The binder covers a largely hydrophobic surface of loops, strand residues and part of a helix on a DUF7053 domain-containing protein from Hypocreales. All structures and effects on binding described here come from computation, not from experiment.

The target sequence is: MSSWLNTTATLQNVTTLPAGISIAKALEVIQNHNLHMQCDPHMVKYESIPRPSKVETPTIPANSGLVAVGEPEYYCVTDKVHTLPAGLWDSNVESTNEFVNLEKGVFVRLYSPLNVVMETVWTVRENGNGGIELVEDVLIKASRLLVGTVKNMCSTNWTTFHGKIVNLMKEGSSSSS

The starting design, a 63-residue minibinder, is: MKMTKEQRERYEELMELLREFLKEAKSSGKKWNIYFVAASGKKELKKQGFDVSDDEIVKFVRS

Here is the predicted structure of the unmutated complex.
């Protein structure tokens, strides 16, 4: 019997991009690992690290359009995490981030304390109305005790993260008439 | 409220898991891990229908 004490959760966050942002510009921004990490509102600092000796096959469902176009790059990322009600001290948390640029986006895997693993696929796609969407698909692997809290954290501040990414896209897309 | 046999078994499984994670978090030397596990555990237990006091959680941390 598979253990019910270890489980996964998924979510998807979608942002429609403002007019004037091209797919190419959107890809350029999300595939720039420095800019991507800088948009995380909790990130304090990061540094490049060597490839870990063991790298597992991703669990997040691959679709046929997700083709790697670069070598994996690894970073040690320090985040400030709010875990308690207002007025309590923030704590720094270190994680290992794996970034792999894809033909239509970027794959990001985060190894956090307490055996929490998050796999994220960021994609840029056209919608049916001629607009462009930024899509973030997240798979969380964690203990049942933790998975709900981690999912809630991912669901709470994603609009700030997406908003900062879009602002960078707009800064480089100053094509106003 | 009186728990069924199945509810008691699930409660005990969740509490055993919580104790193991609190022990692991304590051994990490990082207070954030302890607070994170305690808050998450209380929330999950409440979601499963078990109202666990902060005092009960603190007992496990200090053991």
């Amino acid at each position: 019997m598979s253990s019910w004490l270890n489980t996964t959760a998924t979510l998807q966050n979608v942002t429609t991009l403002p007019a004037g942002i091209s797919i190419a510009k959107a890809l350029e921004v999300i595939q720039n690992h420095n800019l991507h990490m800088q948009c995380d509102p909790h990130m304090v600092k990061y540094e490049s690290i060597p490839r870990p000796s063991k790298v597992e096959t991703p669990t997040i469902p691959a679709n046929s359009g997700l083709v790697a176009v670069g070598e994996p790059e690894y970073y040690c990322v320090t985040d400030k995490v709010h875990t308690l009600p207002a007025g309590l001290w923030d704590s720094n948390v270190e994680s290992t981030n794996e970034f792999v640029n894809l033909e239509k986006g970027v794959f990001v895997r985060l190894y956090s304390p307490l055996n929490v693993v998050m796999e994220t696929v960021w994609t840029v796609r056209e919608n049916g109305n001629g607009g462009i969407e930024l899509v973030e698909d997240v798979l969380i692997k964690a203990s049942r005790l933790l998975v709900g809290t981690v999912k809630n954290m991912c669901s709470t501040n994603w609009t700030t993260f997406h908003g900062k990414i879009v602002n960078l896209m707009k800064e480089g897309s100053s094509s106003s008439s | 409220m009186k728990m069924t046999k199945e509810q008691r078994e699930r409660y005990e499984e969740l509490m055993e898991l919580l104790r193991e994670f609190l022990k692991e978090a304590k051994s990490s030397g990082k207070k954030w891990n302890i607070y994170f596990v305690a808050a998450s555990g209380k929330k999950e237990l409440k979601k499963q229908g078990f109202d666990v006091s902060d005092d009960e959680i603190v007992k496990f941390v200090r053991s």

The binder's first helix lies against target Trp4, Leu5, Ser143, Leu145 and Leu146. Its second helix reaches from target Val81, Thr83, Leu84, Ser91 and Val93 across to Leu114 and Thr149. Each step mutates the binder and is compared with the working design, the best one so far.

The first step makes the mutation Phe21Leu, and the predicted verdict is strongly stabilizing for binding. Phe21, in the first helix, rests on target Ser143 and Leu146; leucine keeps both and adds Leu145. Binder Ser40 also trades its contact with target Leu146 for a hydrogen bond to the Leu145 backbone. The smaller side chain probably lets both helices settle around this loop. Leu21 is carried forward.

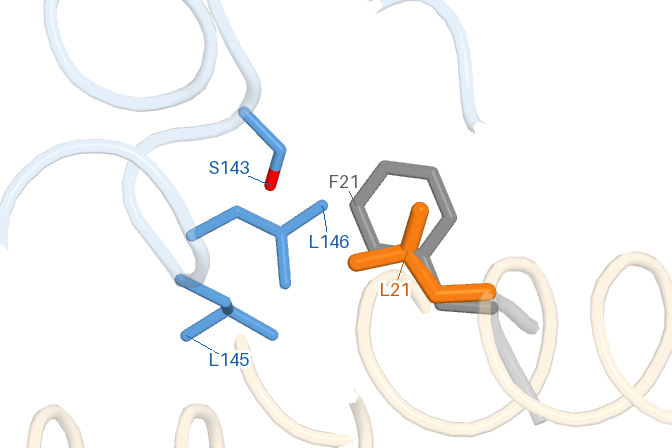
Phe21Leu beside target Ser143, Leu145 and Leu146, with the old side chain gray, the new one orange and target residues blue. Dashes in these pictures mark polar contacts in a single prediction; the text goes by what most predictions agree on, which may be fewer bonds.

What the Arg10Met and Leu21Phe variant does to predicted binding is reduce it sharply. Binder Arg10 has no stable target contact in the working design, whereas Leu21 sits on target Ser143, Leu145 and Leu146. The variant cannot be placed reliably on the target. Undoing the previous gain is a likely cause, although Met10 may contribute.

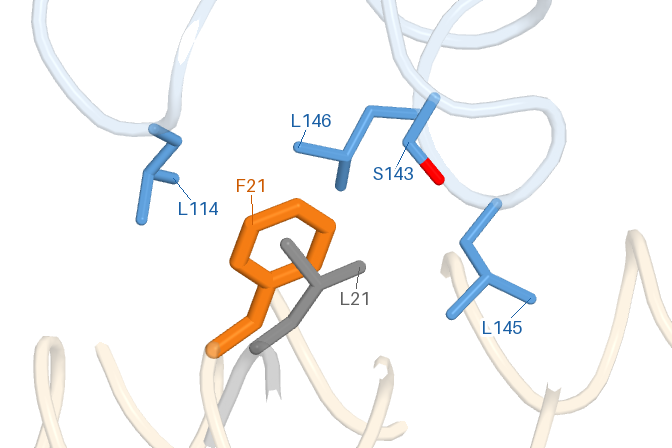
Leu21Phe with target Leu114, Ser143, Leu145 and Leu146.

The Leu21Val and Val37Ile variant is predicted to engage the target far less strongly than the working design. Valine shortens the side chain that reaches target Leu145 and Leu146, while isoleucine enlarges a second-helix residue resting on target Leu114. No dependable binding geometry emerges, which suggests that shape matters at one or both sites even when hydrophobicity is preserved.

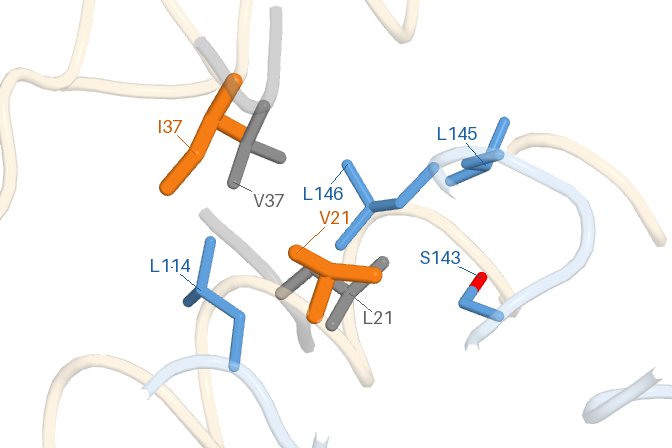
Leu21Val and Val37Ile with target Leu114, Ser143, Leu145 and Leu146.

For Trp32Ser, the computed binding verdict is steady. The tryptophan, near the start of the second helix, lies against target Leu84 and Ser91, while serine only grazes Thr83, Trp89 and Ser91. The large ring therefore seems to add little at this edge of the interface. The working design keeps Trp32.

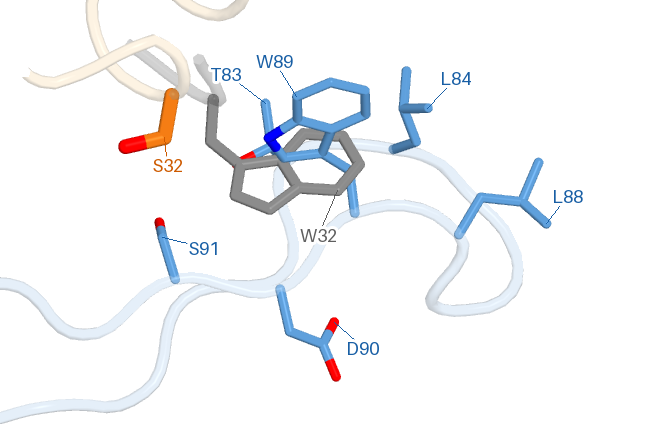
Trp32Ser near target Thr83, Leu84, Trp89 and Ser91.

Given Glu24Lys and Ser40Met, predicted binding drops steeply. Binder Glu24 leans on target Leu114, and binder Ser40 hydrogen-bonds to target Thr149 and the Leu145 backbone. Methionine lacks the hydroxyl for those bonds and needs more room. That could explain the loss, but the variant has no reliable modelled position, and the charge reversal at position 24 is not tested separately.

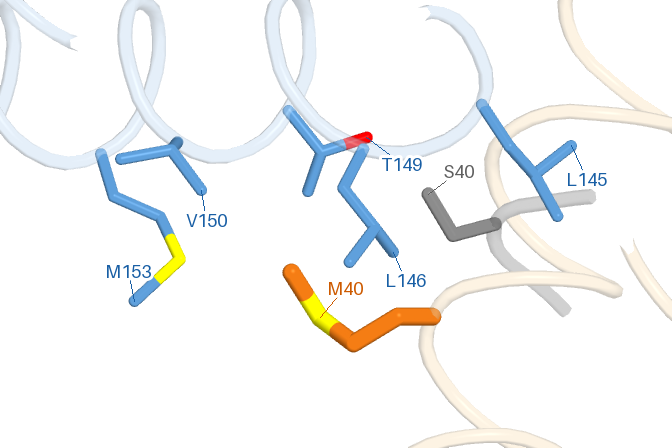
Ser40Met among target Leu145, Leu146, Thr149, Val150 and Met153.

The next step evaluates Leu17Glu, and the resulting binder is predicted to be about as tight as the working design. Leu17, in the first helix, makes hydrophobic contact with target Leu5 and Leu145. Glutamate instead forms a salt bridge with target Arg144. The ion pair appears to offset the lost packing, and the mutation is not adopted at this step.

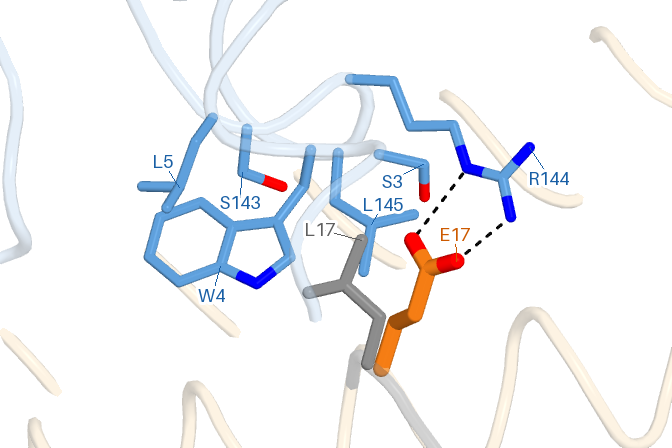
Leu17Glu with target Leu5, Ser143, Arg144 and Leu145.

The change to Glu20Lys with Trp32Ser is computed to be stabilizing for binding. Ser32 gives up the tryptophan's packing but now hydrogen-bonds to target Ser91, and binder Glu13 gains contact with target Trp4. Position 20 makes no lasting target contact as either residue. Since Trp32Ser alone is neutral, Lys20 seems to help indirectly, by itself or together with the serine. Both mutations join the working design.

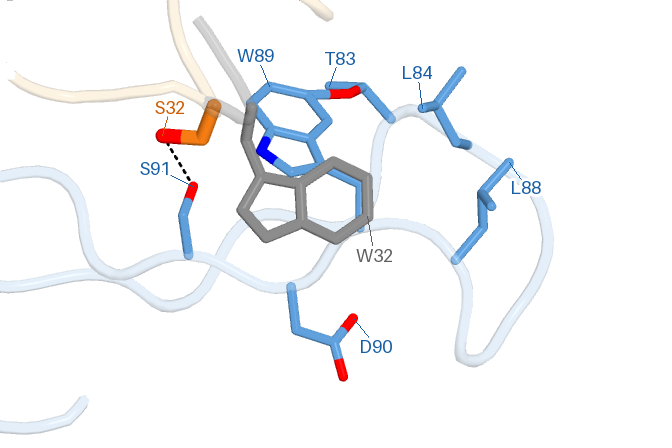
Trp32Ser alongside target Leu84, Trp89, Asp90 and Ser91.

What Leu17Lys and Ser40Asp do to modelled binding is weaken it greatly. The binder adopts a different placement: Lys17 meets target Trp89 instead of Leu5 and Leu145, and Asp40 bonds to the backbone of target Trp89 and Asp90 instead of to Leu145 and Thr149. A positive charge near target Arg144, or a carboxylate in the serine's close-fitting site, could each disfavor the original arrangement.

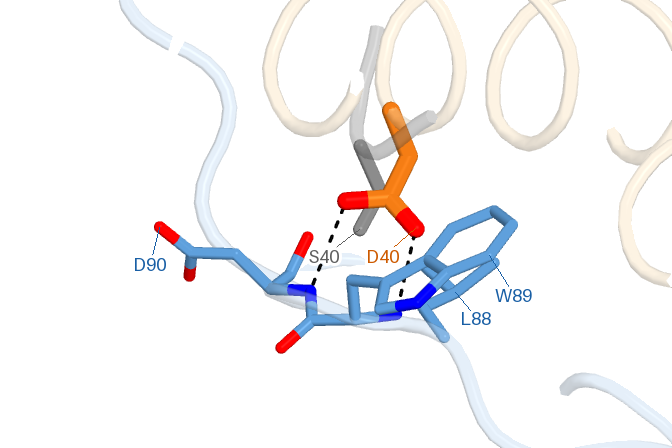
Ser40Asp with target Leu88, Trp89 and Asp90, the old binder superimposed on the new pose.

The Leu18Val and Ala39Pro variant is expected to engage the target much less strongly than the working design. Binder Leu18 covers target Leu145, while binder Ala39 only brushes target Leu84. The variant yields no trustworthy complex. Proline probably distorts the second helix right beside Ser40, and the shorter valine may also fall short of its partner.

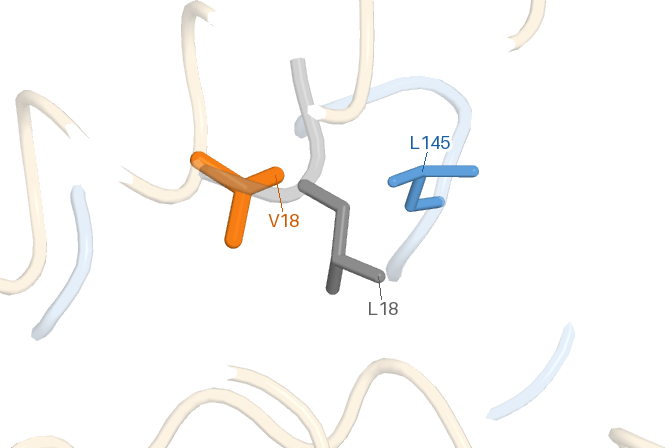
Leu18Val beside target Leu145, the variant superimposed on the earlier design's pose.

The predicted binding verdict for Leu14Asn with Phe36Gln is much worse. Asn14 hydrogen-bonds to target Arg144, which the leucine only skims. Gln36, however, touches just target Thr83, whereas the phenylalanine spans Leu114, Leu146 and Thr149. Binder Glu13, Leu17 and Asn33 also lose contacts. A plausible reading is that a peripheral hydrogen bond cannot repay the removal of a ring from a hydrophobic patch.

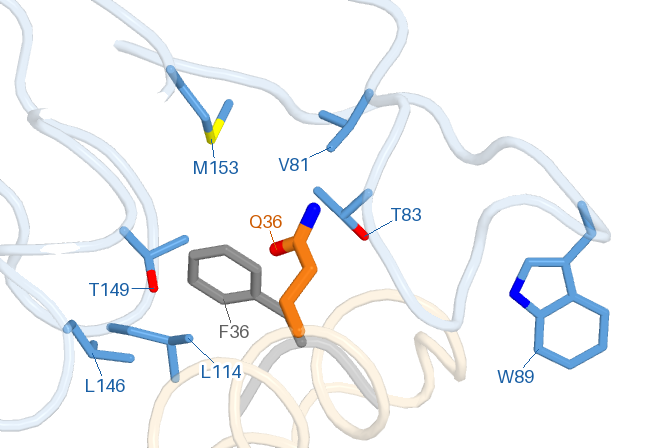
Phe36Gln among target Thr83, Leu114, Leu146 and Thr149.

With Leu17Glu and Asn33Leu, predicted binding rises. Glu17 loses the leucine's contact with target Leu5 but keeps Leu145, adding a hydrogen bond to Ser143 and a salt bridge with Arg144. Binder position 33 shifts from target Leu114 to Val93, a suitably nonpolar partner for leucine. Binder Glu13 and Leu14 also close against target Arg144, and binder Tyr35 against target Leu84. Leu17Glu alone is neutral in an earlier background, so the gain may come from Leu33 or from the combination. Both are carried forward.

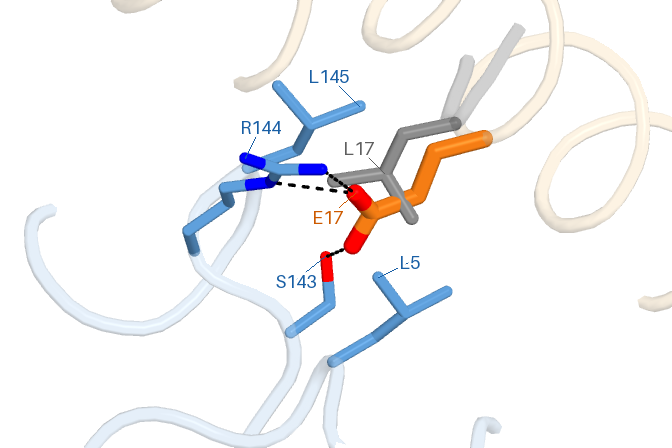
Leu17Glu beside target Leu5, Ser143, Arg144 and Leu145.

Glu17Arg and Leu21Met are evaluated next, and the result is a far looser predicted binder than the working design. Both positions leave the target's Ser143 to Leu146 segment as the binder relocates, with Arg17 lying on target Trp89 and Met21 on target Leu84, Leu88 and Trp89. Repulsion from target Arg144 is a reasonable explanation, consistent with the displaced Lys17 variant, although neither positive residue is tested alone.

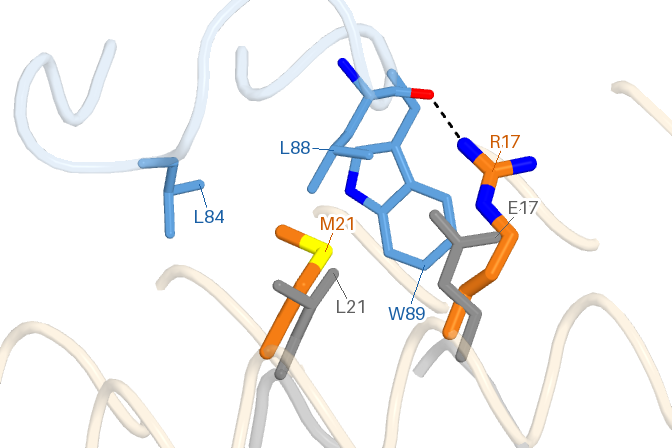
Leu21Met and Glu17Arg with target Leu84, Leu88 and Trp89, the old binder superimposed on the new pose.

The pairing of Gln7Glu and Gln48Glu is computed to be neutral for binding. Neither glutamine holds a consistent target contact; Glu7 makes none either, and Glu48 only just reaches target Arg144. Binder Glu13 exchanges its salt bridge with target Arg144 for contacts with Trp4. Extra negative charge at these outlying positions seems to offer little, and the working design is unchanged.

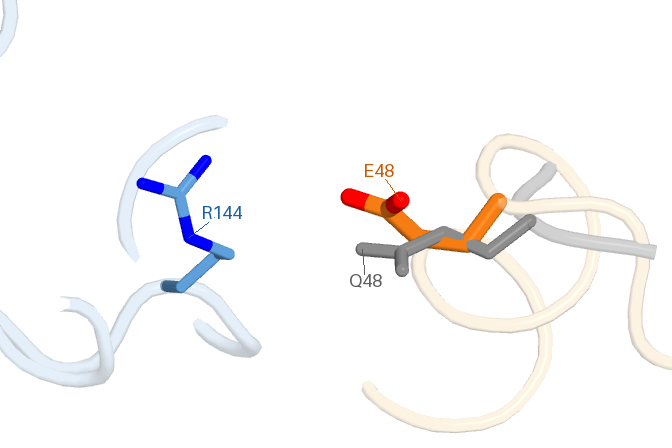
Gln48Glu near target Arg144.

What Glu13Leu and Glu17Met do to predicted binding is essentially nothing. Both salt bridges to target Arg144 disappear, but both new side chains reach target Leu5, and Met17 also lies against target Ser143 and Leu145. Binder Arg10 and Leu14 pick up target Trp4. Packing against the target's N-terminal residues appears to be a comparable alternative to charge pairing. The glutamates stay.

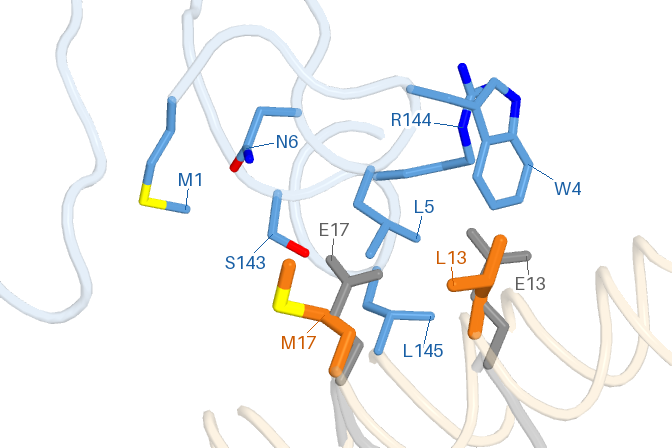
Glu17Met and Glu13Leu with target Trp4, Leu5, Ser143, Arg144 and Leu145.

The Glu17Tyr and Ser40Phe variant is modelled as engaging the target far less strongly than the working design. Tyrosine cannot supply the salt bridge to target Arg144, and phenylalanine cannot supply the hydrogen bonds to target Leu145 and Thr149. No credible bound arrangement is found. Crowding at binder position 40 would fit the earlier methionine result, but either ring could be responsible.

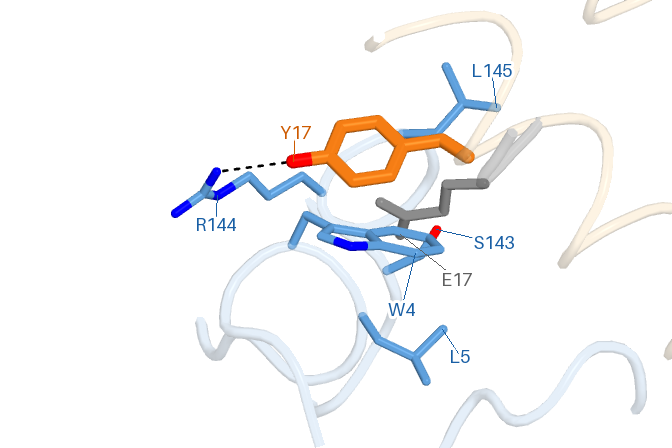
Glu17Tyr near target Trp4, Leu5, Ser143, Arg144 and Leu145.

For Tyr35Lys, the predicted binding verdict is steady. The tyrosine, in the second helix, rests on target Leu84, whereas lysine makes only glancing contact with Thr83 and Leu84. As at binder position 32, an aromatic ring facing this loop seems dispensable. The working design retains Tyr35.

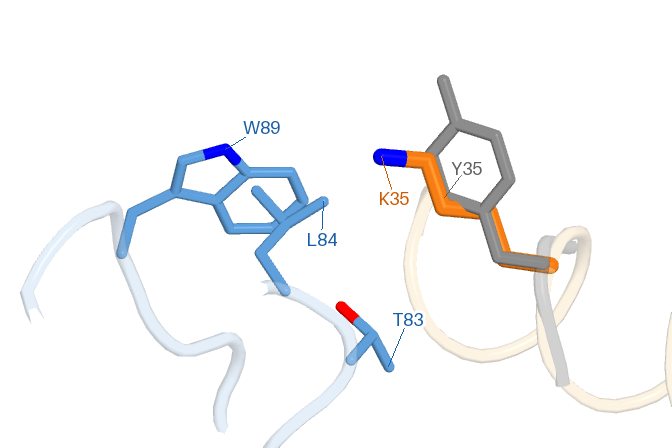
Tyr35Lys beside target Thr83, Leu84 and Trp89.

Given Leu14Val and Glu17Leu, computed binding drops sharply. Val14 loses the leucine's packing against target Arg144 and scarcely reaches Leu145. Leu17 turns to target Trp4, leaving Ser143, Arg144 and Leu145, and binder Ser40 loses its hydrogen bond to the target backbone. Because earlier working designs accommodate Leu17, suspicion falls on the shorter, less helix-friendly valine or on the pair together.

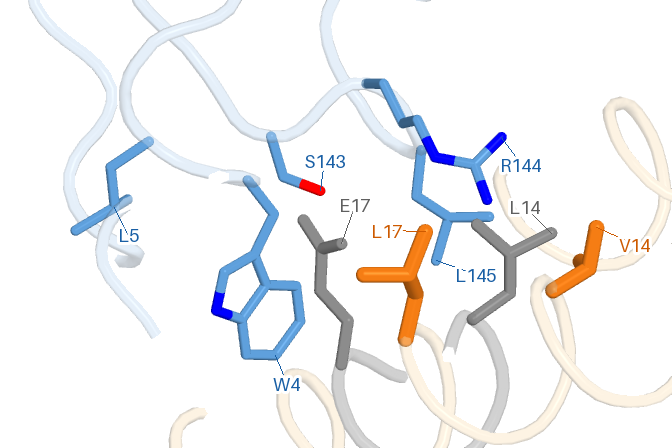
Glu17Leu and Leu14Val with target Trp4, Ser143, Arg144 and Leu145.

This step evaluates Phe36Trp with Glu44Gln, and the resulting binder is predicted to be looser than the working design. Trp36 keeps target Leu114, Leu146 and Thr149 and swaps Thr83 for Val150, while position 44 touches target Leu145 as either residue. Binder Val37 loses target Leu114, and binder Leu33 moves onto it from Val93. The larger ring may displace its neighbors, though the lost charge at position 44 could also matter.

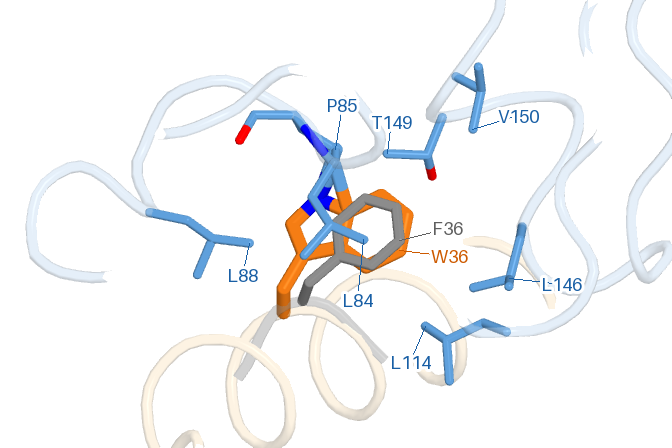
Phe36Trp among target Leu114, Leu146, Thr149 and Val150.

The change to Leu21Thr with Leu33Trp is predicted to be strongly destabilizing for binding. Thr21 keeps only target Leu146, losing Ser143 and Leu145. Trp33 extends from target Val93 to Pro113 and Leu114, and binder Glu24 leaves Leu114 to hydrogen-bond with target Asn115. The added contacts apparently cannot make up for a short, polar residue at position 21, and the tryptophan's bulk may carry its own cost.

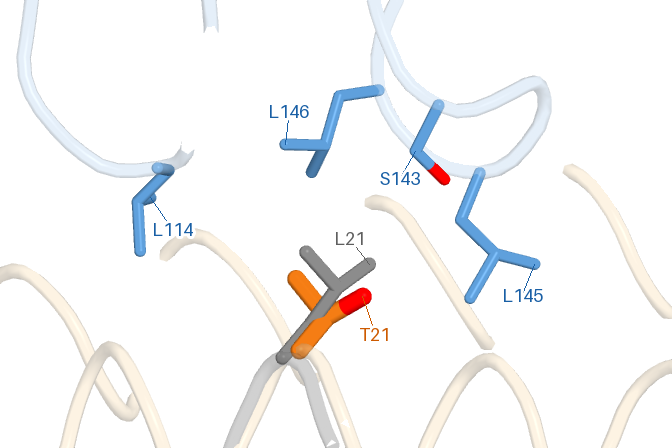
Leu21Thr with target Leu114, Ser143, Leu145 and Leu146.

The best design overall carries Leu17Glu, Glu20Lys, Phe21Leu, Trp32Ser and Asn33Leu, and is predicted to bind far better than the starting design. Its sequence is: MKMTKEQRERYEELMEELRKLLKEAKSSGKKSLIYFVAASGKKELKKQGFDVSDDEIVKFVRS

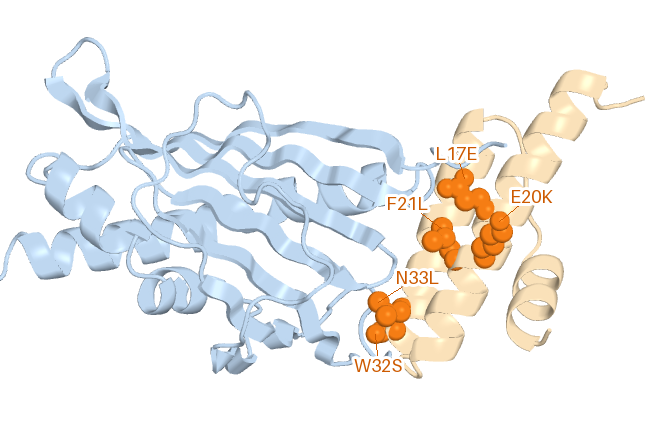
The whole final complex, with the target pale blue, the binder pale orange and the side chains that differ from the start as orange spheres.

The predictions favor a binder that closes two helices around target Leu145 and Leu146 with closely sized side chains. Leucine at binder position 21 has the clearest support, as the only mutation that improves predicted binding when tested alone. Paired mutations suggest keeping phenylalanine at 36 against target Leu114, Leu146 and Thr149, and serine at 40 for hydrogen bonds to target Thr149 and the Leu145 backbone. Binder Leu14, Leu18, Leu33 and Val37 supply the surrounding aliphatic packing.

The edges allow more choice. Binder positions 13 and 17 can be glutamates paired with target Arg144 or hydrophobic residues reaching target Leu5. Positions 32 and 35 need no aromatic ring, and Ser32 is favored in the company of Lys20. The predictions argue against aromatic or short branched residues at 21, bulky or charged ones at 40, a polar or larger residue at 36, positive charge at 17, shortened side chains at 14 and 18, and proline in the second helix, although most of these cautions rest on mutations made in pairs.